Student: The target is the putative HNH nuclease YajD: MSAQWHGWYSLPVWTGDLRPNQLMREPWCRECARRGIRTRATVVDHIQPHRGNWARFIDRDNLQSLCKSCHDRKTALEMAAEKRQNRGHF

The starting binder is a nanobody: QVQLQESGGGLVQAGGSLRLSCTVSGRTLSTGAMGWFRQAAGKGREFVAAMDLGIDSTYHTDSVKGRFTISKDSAKNTMYLQMNSLKPEDTAVYYCAHSSLVLSPYLASLYDNWGQGTQVTVSS

The predicted pose of the binder on its target:
């Protein structure tokens, strides 16, 4: 399903505040930095996916700066974990 | 190999507080994530909170924000979960866990080492 909240990333709270402030605060990819590698971040990522929860979307403590490669890896890990959990209700 | 032991669980009335401890032995953990998960009867494990051990950033699930605080004492090789304003829906077995990956700290499947769990029961 295409996410109903995709338009949230076009809102001024994101484009003019949350994203630019996060990149200013943390300009390097957090994951690469853990490995001792300095890579400029290009993605502001929600650490825990918001899944349409507005409070989680705007929570500055739920944001991290990542390069595209690390963001893609995180997405792949999340997709793999979700497939394992989709066998149950809840 | 890392060994994790939880303590501090028990029975408490709604509105009360508990502090859970997770003591780490076998080696000192300085990288990766330490997390708290909980499992209520008949449910899967739910992410509660985690700490990035390298930079001390913390993450909490929505339902515990403002009520639970994760912290560590490096000298004691111990992580804590301070639980305030407890509610009956917080009743669960609480597990601490460690992962070498911090990228998605809310995902239980990425944690390699788990404690045995401690029961928290919140009565109304």
């Amino acid at each position: 399903m295409s996410a109903q909240w995709h338009g949230w990333y076009s809102l001024p709270v994101w484009t003019g505040d949350l994203r630019p402030n996060q990149l200013m605060r943390e300009p390097w990819c957090r994951e690469c930095a853990r490995r001792g590698i300095r890579t400029r971040a290009t993605v502001v990522d929600h650490i825990q996916p918001h899944r349409g929860n507005w409070a989680r979307f705007i929570d500055r403590d739920n944001l991290q700066s990542l390069c595209k490669s690390c963001h893609d890896r995180k997405t792949a890990l999340e997709m793999a974990a979700e497939k394992r959990q989709n066998r149950g209700h809840f | 190999q890392v060994q994790l032991q939880e303590s501090g669980g028990g029975l408490v009335q709604a509105g009360g507080s508990l502090r859970l401890s997770c003591t780490v032995s076998g080696r000192t953990l300085s990288t990766g994530a330490m997390g708290w998960f909980r499992q209520a009867a008949g449910k899967g494990r739910e992410f509660v909170a985690a700490m990035d051990l390298g930079i001390d950033s913390t993450y909490h699930t929505d339902s515990v924000k403002g009520r639970f605080t994760i912290s560590k004492d490096s000298a004691k090789n111990t992580m804590y979960l301070q639980m305030n304003s407890l509610k009956p829906e917080d009743t669960a077995v609480y597990y601490c866990a460690h992962s070498s990956l911090v990228l998605s700290p809310y995902l239980a499947s990425l944690y390699d080492n788990w404690g045995q769990g401690t029961q928290v029961t919140v009565s109304s």

Where do they meet?

Tutor: The structures and binding effects here are computed predictions, not measurements. The binder's CDR3 lies against target helix residues, including K74, L77 and E78, and the target loop I47 to P49. CDR2 meets target R30, R34 and I47, while the framework forms salt bridges with target R56 and D59. Numbering runs sequentially along each chain, without an antibody scheme.

Student: Binder L103 nestles among target E31, L66, R73 and K74. What does L103H do to affinity?

Tutor: It lowers predicted affinity. No reliable bound arrangement emerges, perhaps because polar histidine suits this niche less well than leucine.

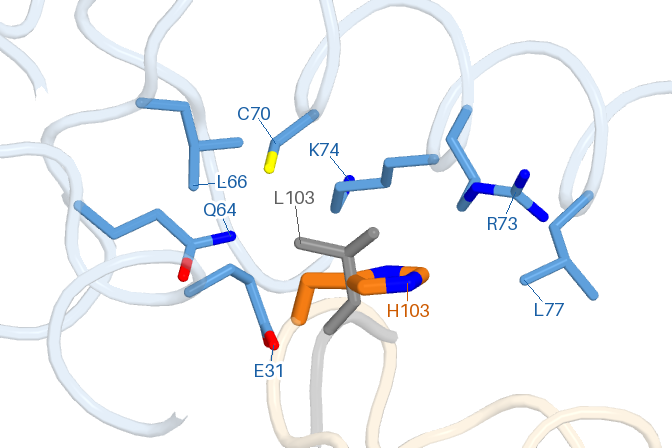
L103H near target E31, L66, R73 and K74, with the old side chain gray, the new one orange and target residues blue. Each close-up shows one of several predicted models, with close polar atoms joined by dashes; the text follows the consensus of the predictions, so the two can differ.

Student: Should I prioritize L103M+Y106K? Besides that leucine, it replaces Y106, which contacts target I47, Q48 and P49 and hydrogen-bonds to E78.

Tutor: No, predicted binding falls, and the binder's placement becomes uncertain. Losing the aromatic ring may hurt, but either mutation could be responsible.

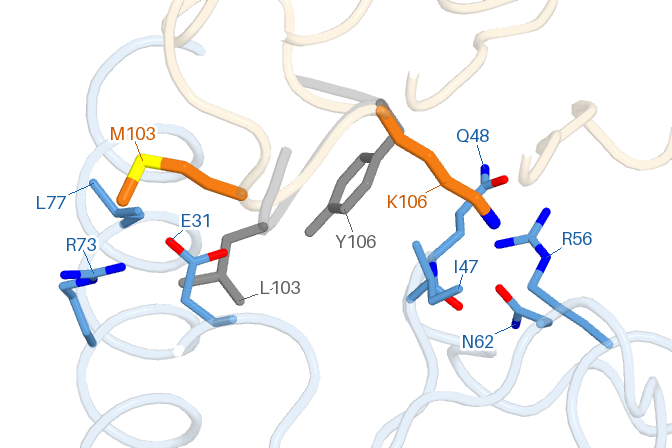
L103M+Y106K laid onto the parent's pose, near target E31, I47, Q48 and R73.

Student: Binder G54 and S100 have no consistent target contact. Is the effect of G54F+S100T positive, negative or null?

Tutor: Null, as modelled. F54 reaches target A33 and R34, while T100 finds no partner. Added contact apparently need not add affinity.

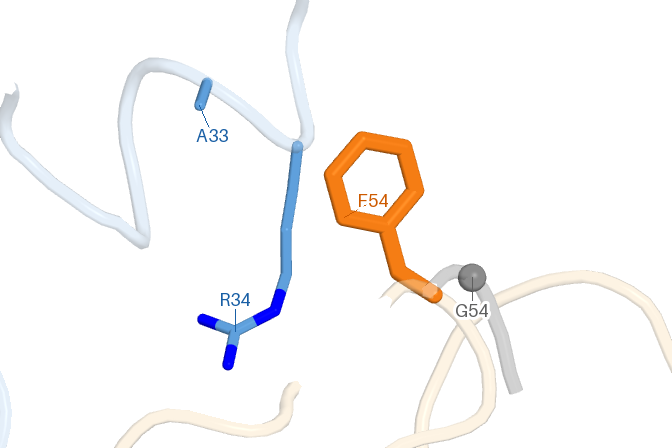
G54F beside target A33 and R34.

Student: Binder S57 only grazes target R30. Does the nanobody bind better with S57W?

Tutor: Yes, it is predicted to, and this variant becomes the parent. W57 rests against target R30 and I47, and binder Y59 gains contacts with target Q48 and D61, including a hydrogen bond to Q48. The broad indole probably covers nonpolar surface that serine leaves open.

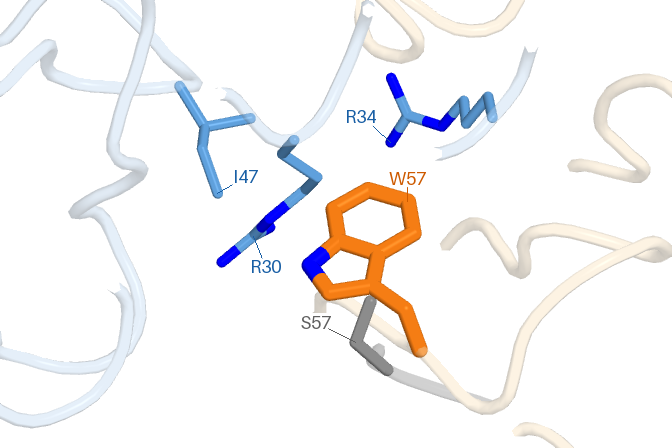
S57W with target R30, R34 and I47.

Student: Binder S100 has no steady partner. Is the S100P variant a poorer binder than this parent?

Tutor: No, it is predicted to be equivalent, so serine stays. Proline also makes no lasting contact, and binder K65 loses its packing against target D59 at no evident cost.

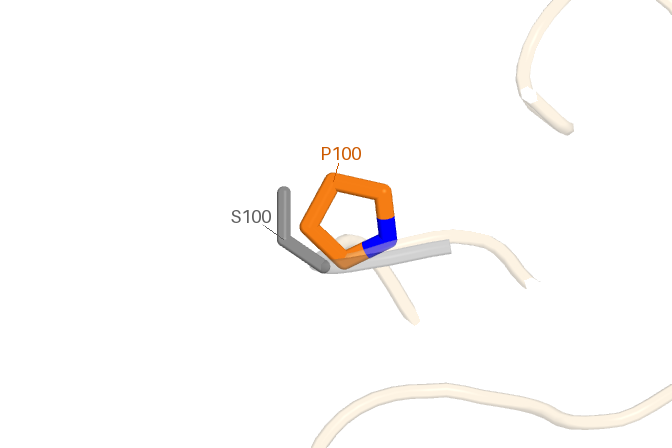
S100P, with no target residue close enough to draw.

Student: Binder S109 hydrogen-bonds to target R84. What does S109E do to affinity?

Tutor: Nothing meaningful; predicted affinity holds steady. Glutamate only brushes target A81, R84 and Q85, without forming a salt bridge. This edge of the site may simply contribute little.

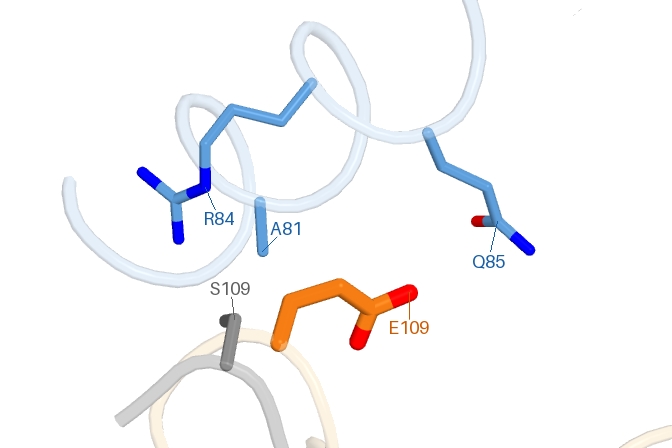
S109E near target A81, R84 and Q85.

Student: Binder Y106 spans the target's I47 loop and E78, and binder L110 leans on target L77. Should I prioritize Y106E+L110Q?

Tutor: No, predicted binding falls sharply, with no dependable complex. The pair plausibly strips away hydrophobic packing and puts a negative charge near target E78, though I cannot divide the blame.

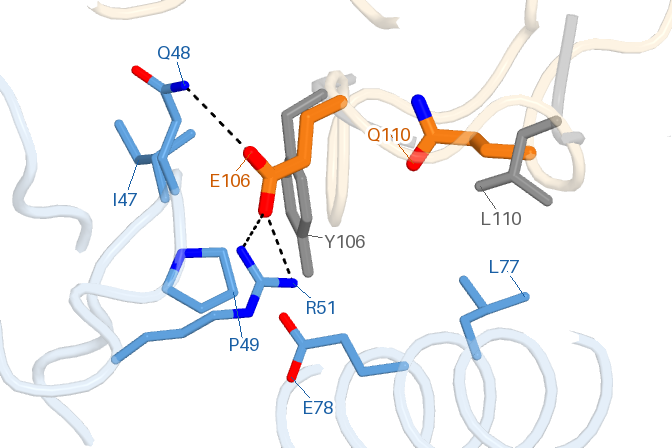
Y106E+L110Q with target I47, P49, L77 and E78.

Student: Binder W57 covers target R30 and I47, while binder A108 has no regular contact. Is W57A+A108P positive, negative or null?

Tutor: Negative, by prediction. Neither new residue holds the target, and binder Y59 loses target Q48 and D61, although binder S104 gains a hydrogen bond to target E78. Removing the indole is the likely cost, since that undoes the contacts gained with S57W.

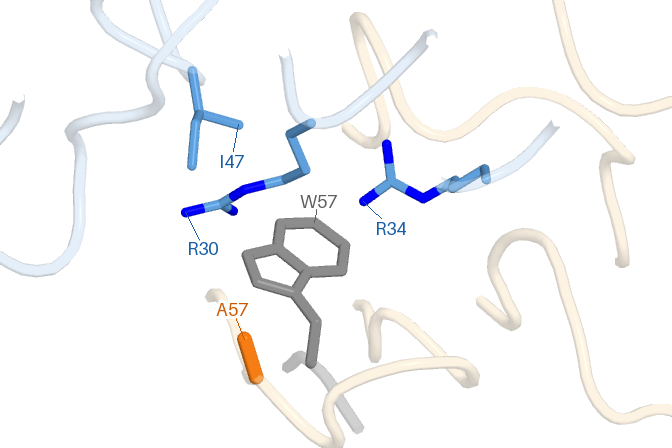
W57A near target R30, R34 and I47.

Student: Binder D52 forms a salt bridge with target R34. Is binding better with D52N?

Tutor: No, it is modelled as about the same. N52 loses the bridge and just skims target R30. New hydrogen bonds, from binder W57 to target D61's backbone and from binder S100's backbone to target R34, may compensate.

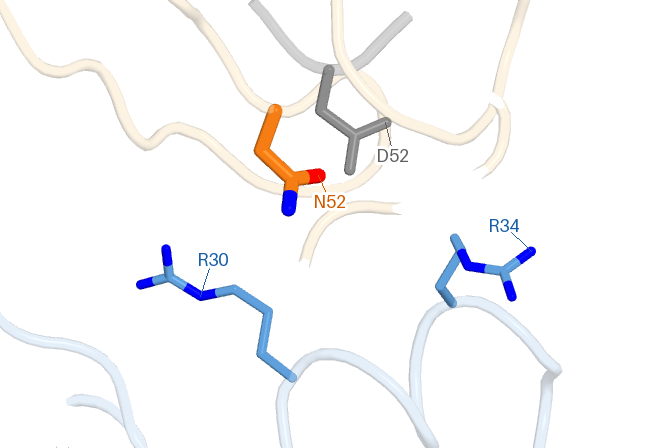
D52N beside target R30 and R34.

Student: Binder S104 lightly touches target K74, L77 and E78. Is the S104Y variant a poorer binder than the parent?

Tutor: Yes, far poorer in the prediction, with no convincing docked arrangement. There is probably too little room for a ring against this helix.

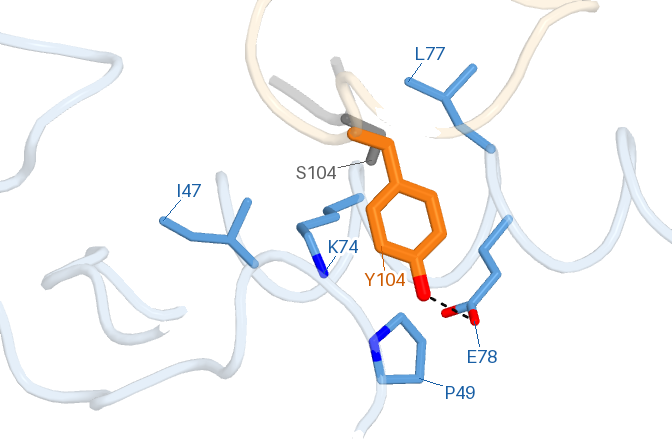
S104Y among target I47, P49, K74, L77 and E78.

Student: Binder I55 grazes target R30. Binder Y59 contacts target I47, Q48, D61 and N62, hydrogen-bonding to Q48 and N62. What does I55T+Y59F do to affinity?

Tutor: It raises predicted affinity, and both mutations enter the parent. T55 has no stable contact, while F59 still lies against target I47, Q48 and N62. The ring may matter more than the hydroxyl, whose hydrogen bonds might not repay the cost of shedding water, but this pair alone cannot assign credit.

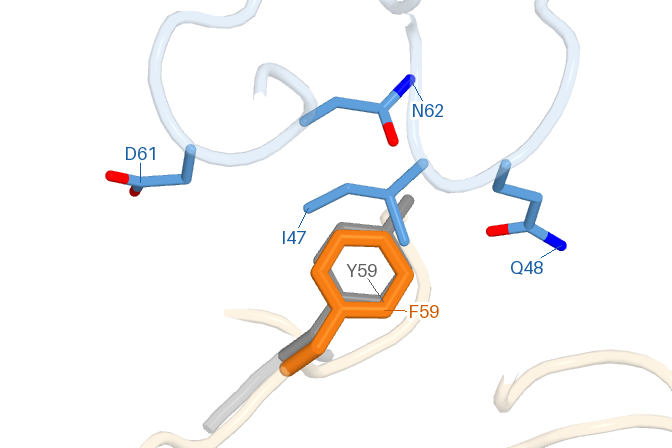
Y59F with target I47, Q48, D61 and N62.

Student: Should I prioritize L103F+L107M? Binder L103 occupies its niche by target L66, and binder L107 touches target E78 and A81.

Tutor: No, expected binding falls. F103 trades target L66 for L77 and a backbone hydrogen bond to Q64, M107 loses target A81, and binder D52 loses its salt bridge. The larger ring may shift the binder, though methionine could contribute.

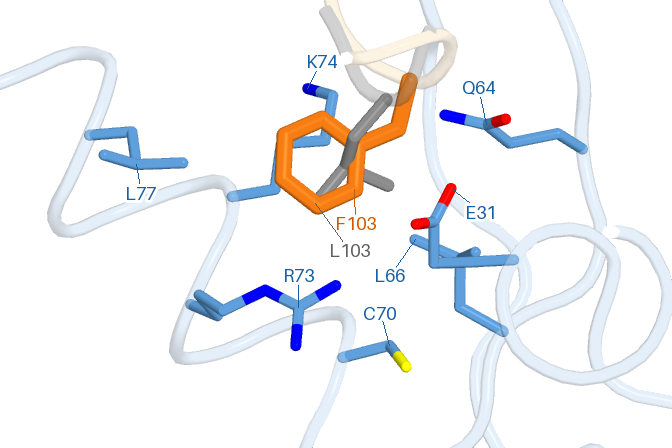
L103F among target E31, Q64, L66, R73, K74 and L77.

Student: Binder F59 sits against target I47, Q48 and N62. Is the reversal F59Y positive, negative or null?

Tutor: Strongly negative, as computed. Y59 keeps only target I47, and binder W57, T61 and K65 lose contacts with target I47, Q48 and D61, respectively. This isolates the hydroxyl: with T55 present, it seems to unsettle the whole patch.

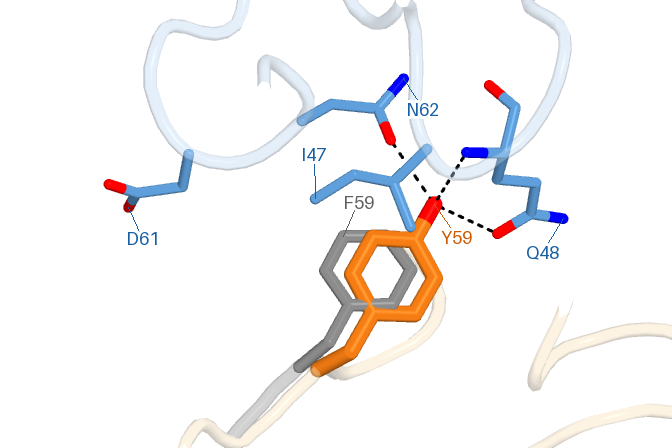
F59Y with target I47, Q48, D61 and N62.

Student: Binder L103 contacts target E31, L66, R73 and K74, and binder S109 now just skims target A81. Is binding better with L103Y+S109F?

Tutor: No, it is predicted to be far worse. F109 settles on target A81, but Y103, like phenylalanine, exchanges target L66 for L77 and Q64. That repetition suggests rings fit this niche poorly, although F109 may share the blame.

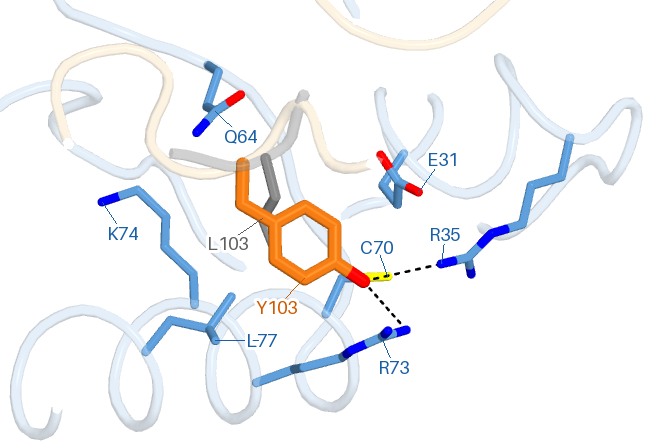
L103Y among target E31, Q64, R73, K74 and L77.

Student: Binder S104 brushes target K74 and E78, and binder A108 has no firm contact. Is the S104D+A108V variant a poorer binder than the parent?

Tutor: Yes, predicted binding is much poorer, and no trustworthy placement emerges. Aspartate may be repelled by target E78, though valine's effect is not separated.

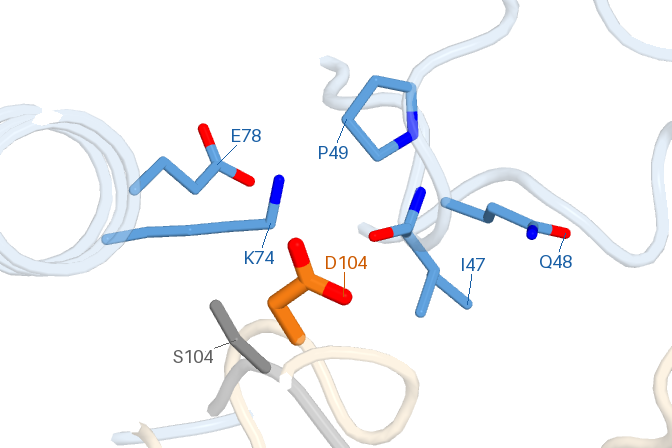
S104D near target P49, K74 and E78.

Student: Binder S100 still lacks a steady partner. What does S100P do to affinity now that the parent carries I55T+Y59F?

Tutor: It raises predicted affinity and is carried forward. P100 gains no target contact, so contacts do not explain this. Proline might stiffen CDR3 usefully, but its earlier neutral result suggests that any benefit depends on the surrounding sequence.

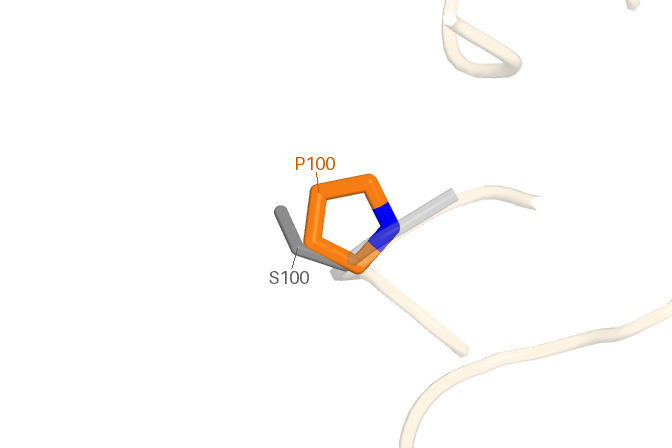
S100P, with no target residue within drawing distance.

Student: Should I prioritize D52N+W57A? Binder D52 pairs with target R34, and binder W57 covers target R30 and I47.

Tutor: No, modelled binding falls. Both new residues merely graze target R30, and the framework loses contacts with target Q48 and D61, despite new CDR3 backbone hydrogen bonds to target E31 and R34. Since D52N alone is neutral in an earlier parent, losing tryptophan is the likelier cause.

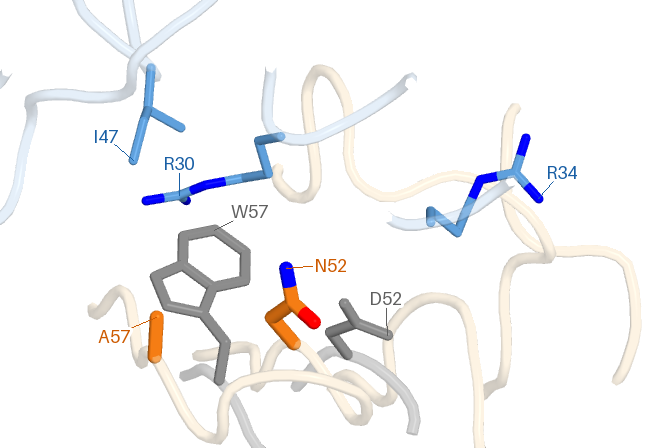
D52N+W57A near target R30, R34 and I47.

Student: Binder S104 lightly touches target K74, L77 and E78, while binder A108 has no lasting contact. Is S104A+A108P positive, negative or null?

Tutor: Positive in the prediction, so both are kept. A104 packs against target K74, while P108 has no steady partner. A small nonpolar group may suit a tight space where tyrosine and aspartate seem unwelcome, and proline may brace the loop, but neither mutation is isolated.

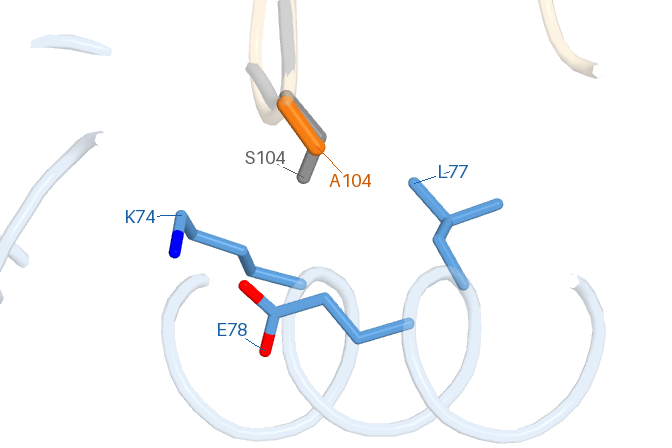
S104A beside target K74, L77 and E78.

Student: Which design comes out best overall?

Tutor: The one carrying I55T+S57W+Y59F+S100P+S104A+A108P, which has a confidently modelled interface and is predicted to bind far better than the start: QVQLQESGGGLVQAGGSLRLSCTVSGRTLSTGAMGWFRQAAGKGREFVAAMDLGTDWTFHTDSVKGRFTISKDSAKNTMYLQMNSLKPEDTAVYYCAHSPLVLAPYLPSLYDNWGQGTQVTVSS

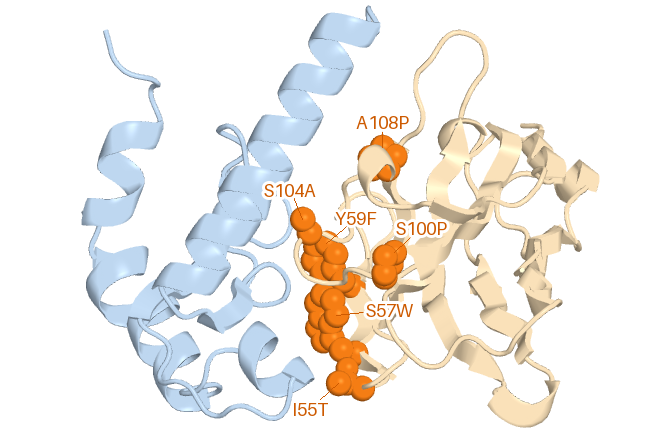
The final complex, with the target pale blue, the binder pale orange and side chains that differ from the start as orange spheres.

Student: So what does this target want from a binder?

Tutor: The predictions favor aromatic packing around target I47. That means tryptophan at binder position 57, which also covers target R30, and phenylalanine rather than tyrosine at 59, at least alongside T55. From CDR3, P105 and Y106 meet the same isoleucine, with Y106 hydrogen-bonding to target E78.

Along the target's helices, they favor aliphatic side chains: leucine at binder position 103 reaching target L66, a small alanine at 104, and the retained leucines at 107 and 110. Prolines at 100 and 108 may support the loop, though the first depends on context and the second is never assessed alone. Binder D62 and K65 supply salt bridges to the target, as does D52, whose bridge appears replaceable.

The predictions argue against shrinking W57, putting rings at 103, or placing bulk or negative charge at 104. They also disfavor charged residues at 106 and a polar one at 110, although that evidence, like some of the rest, comes from paired mutations.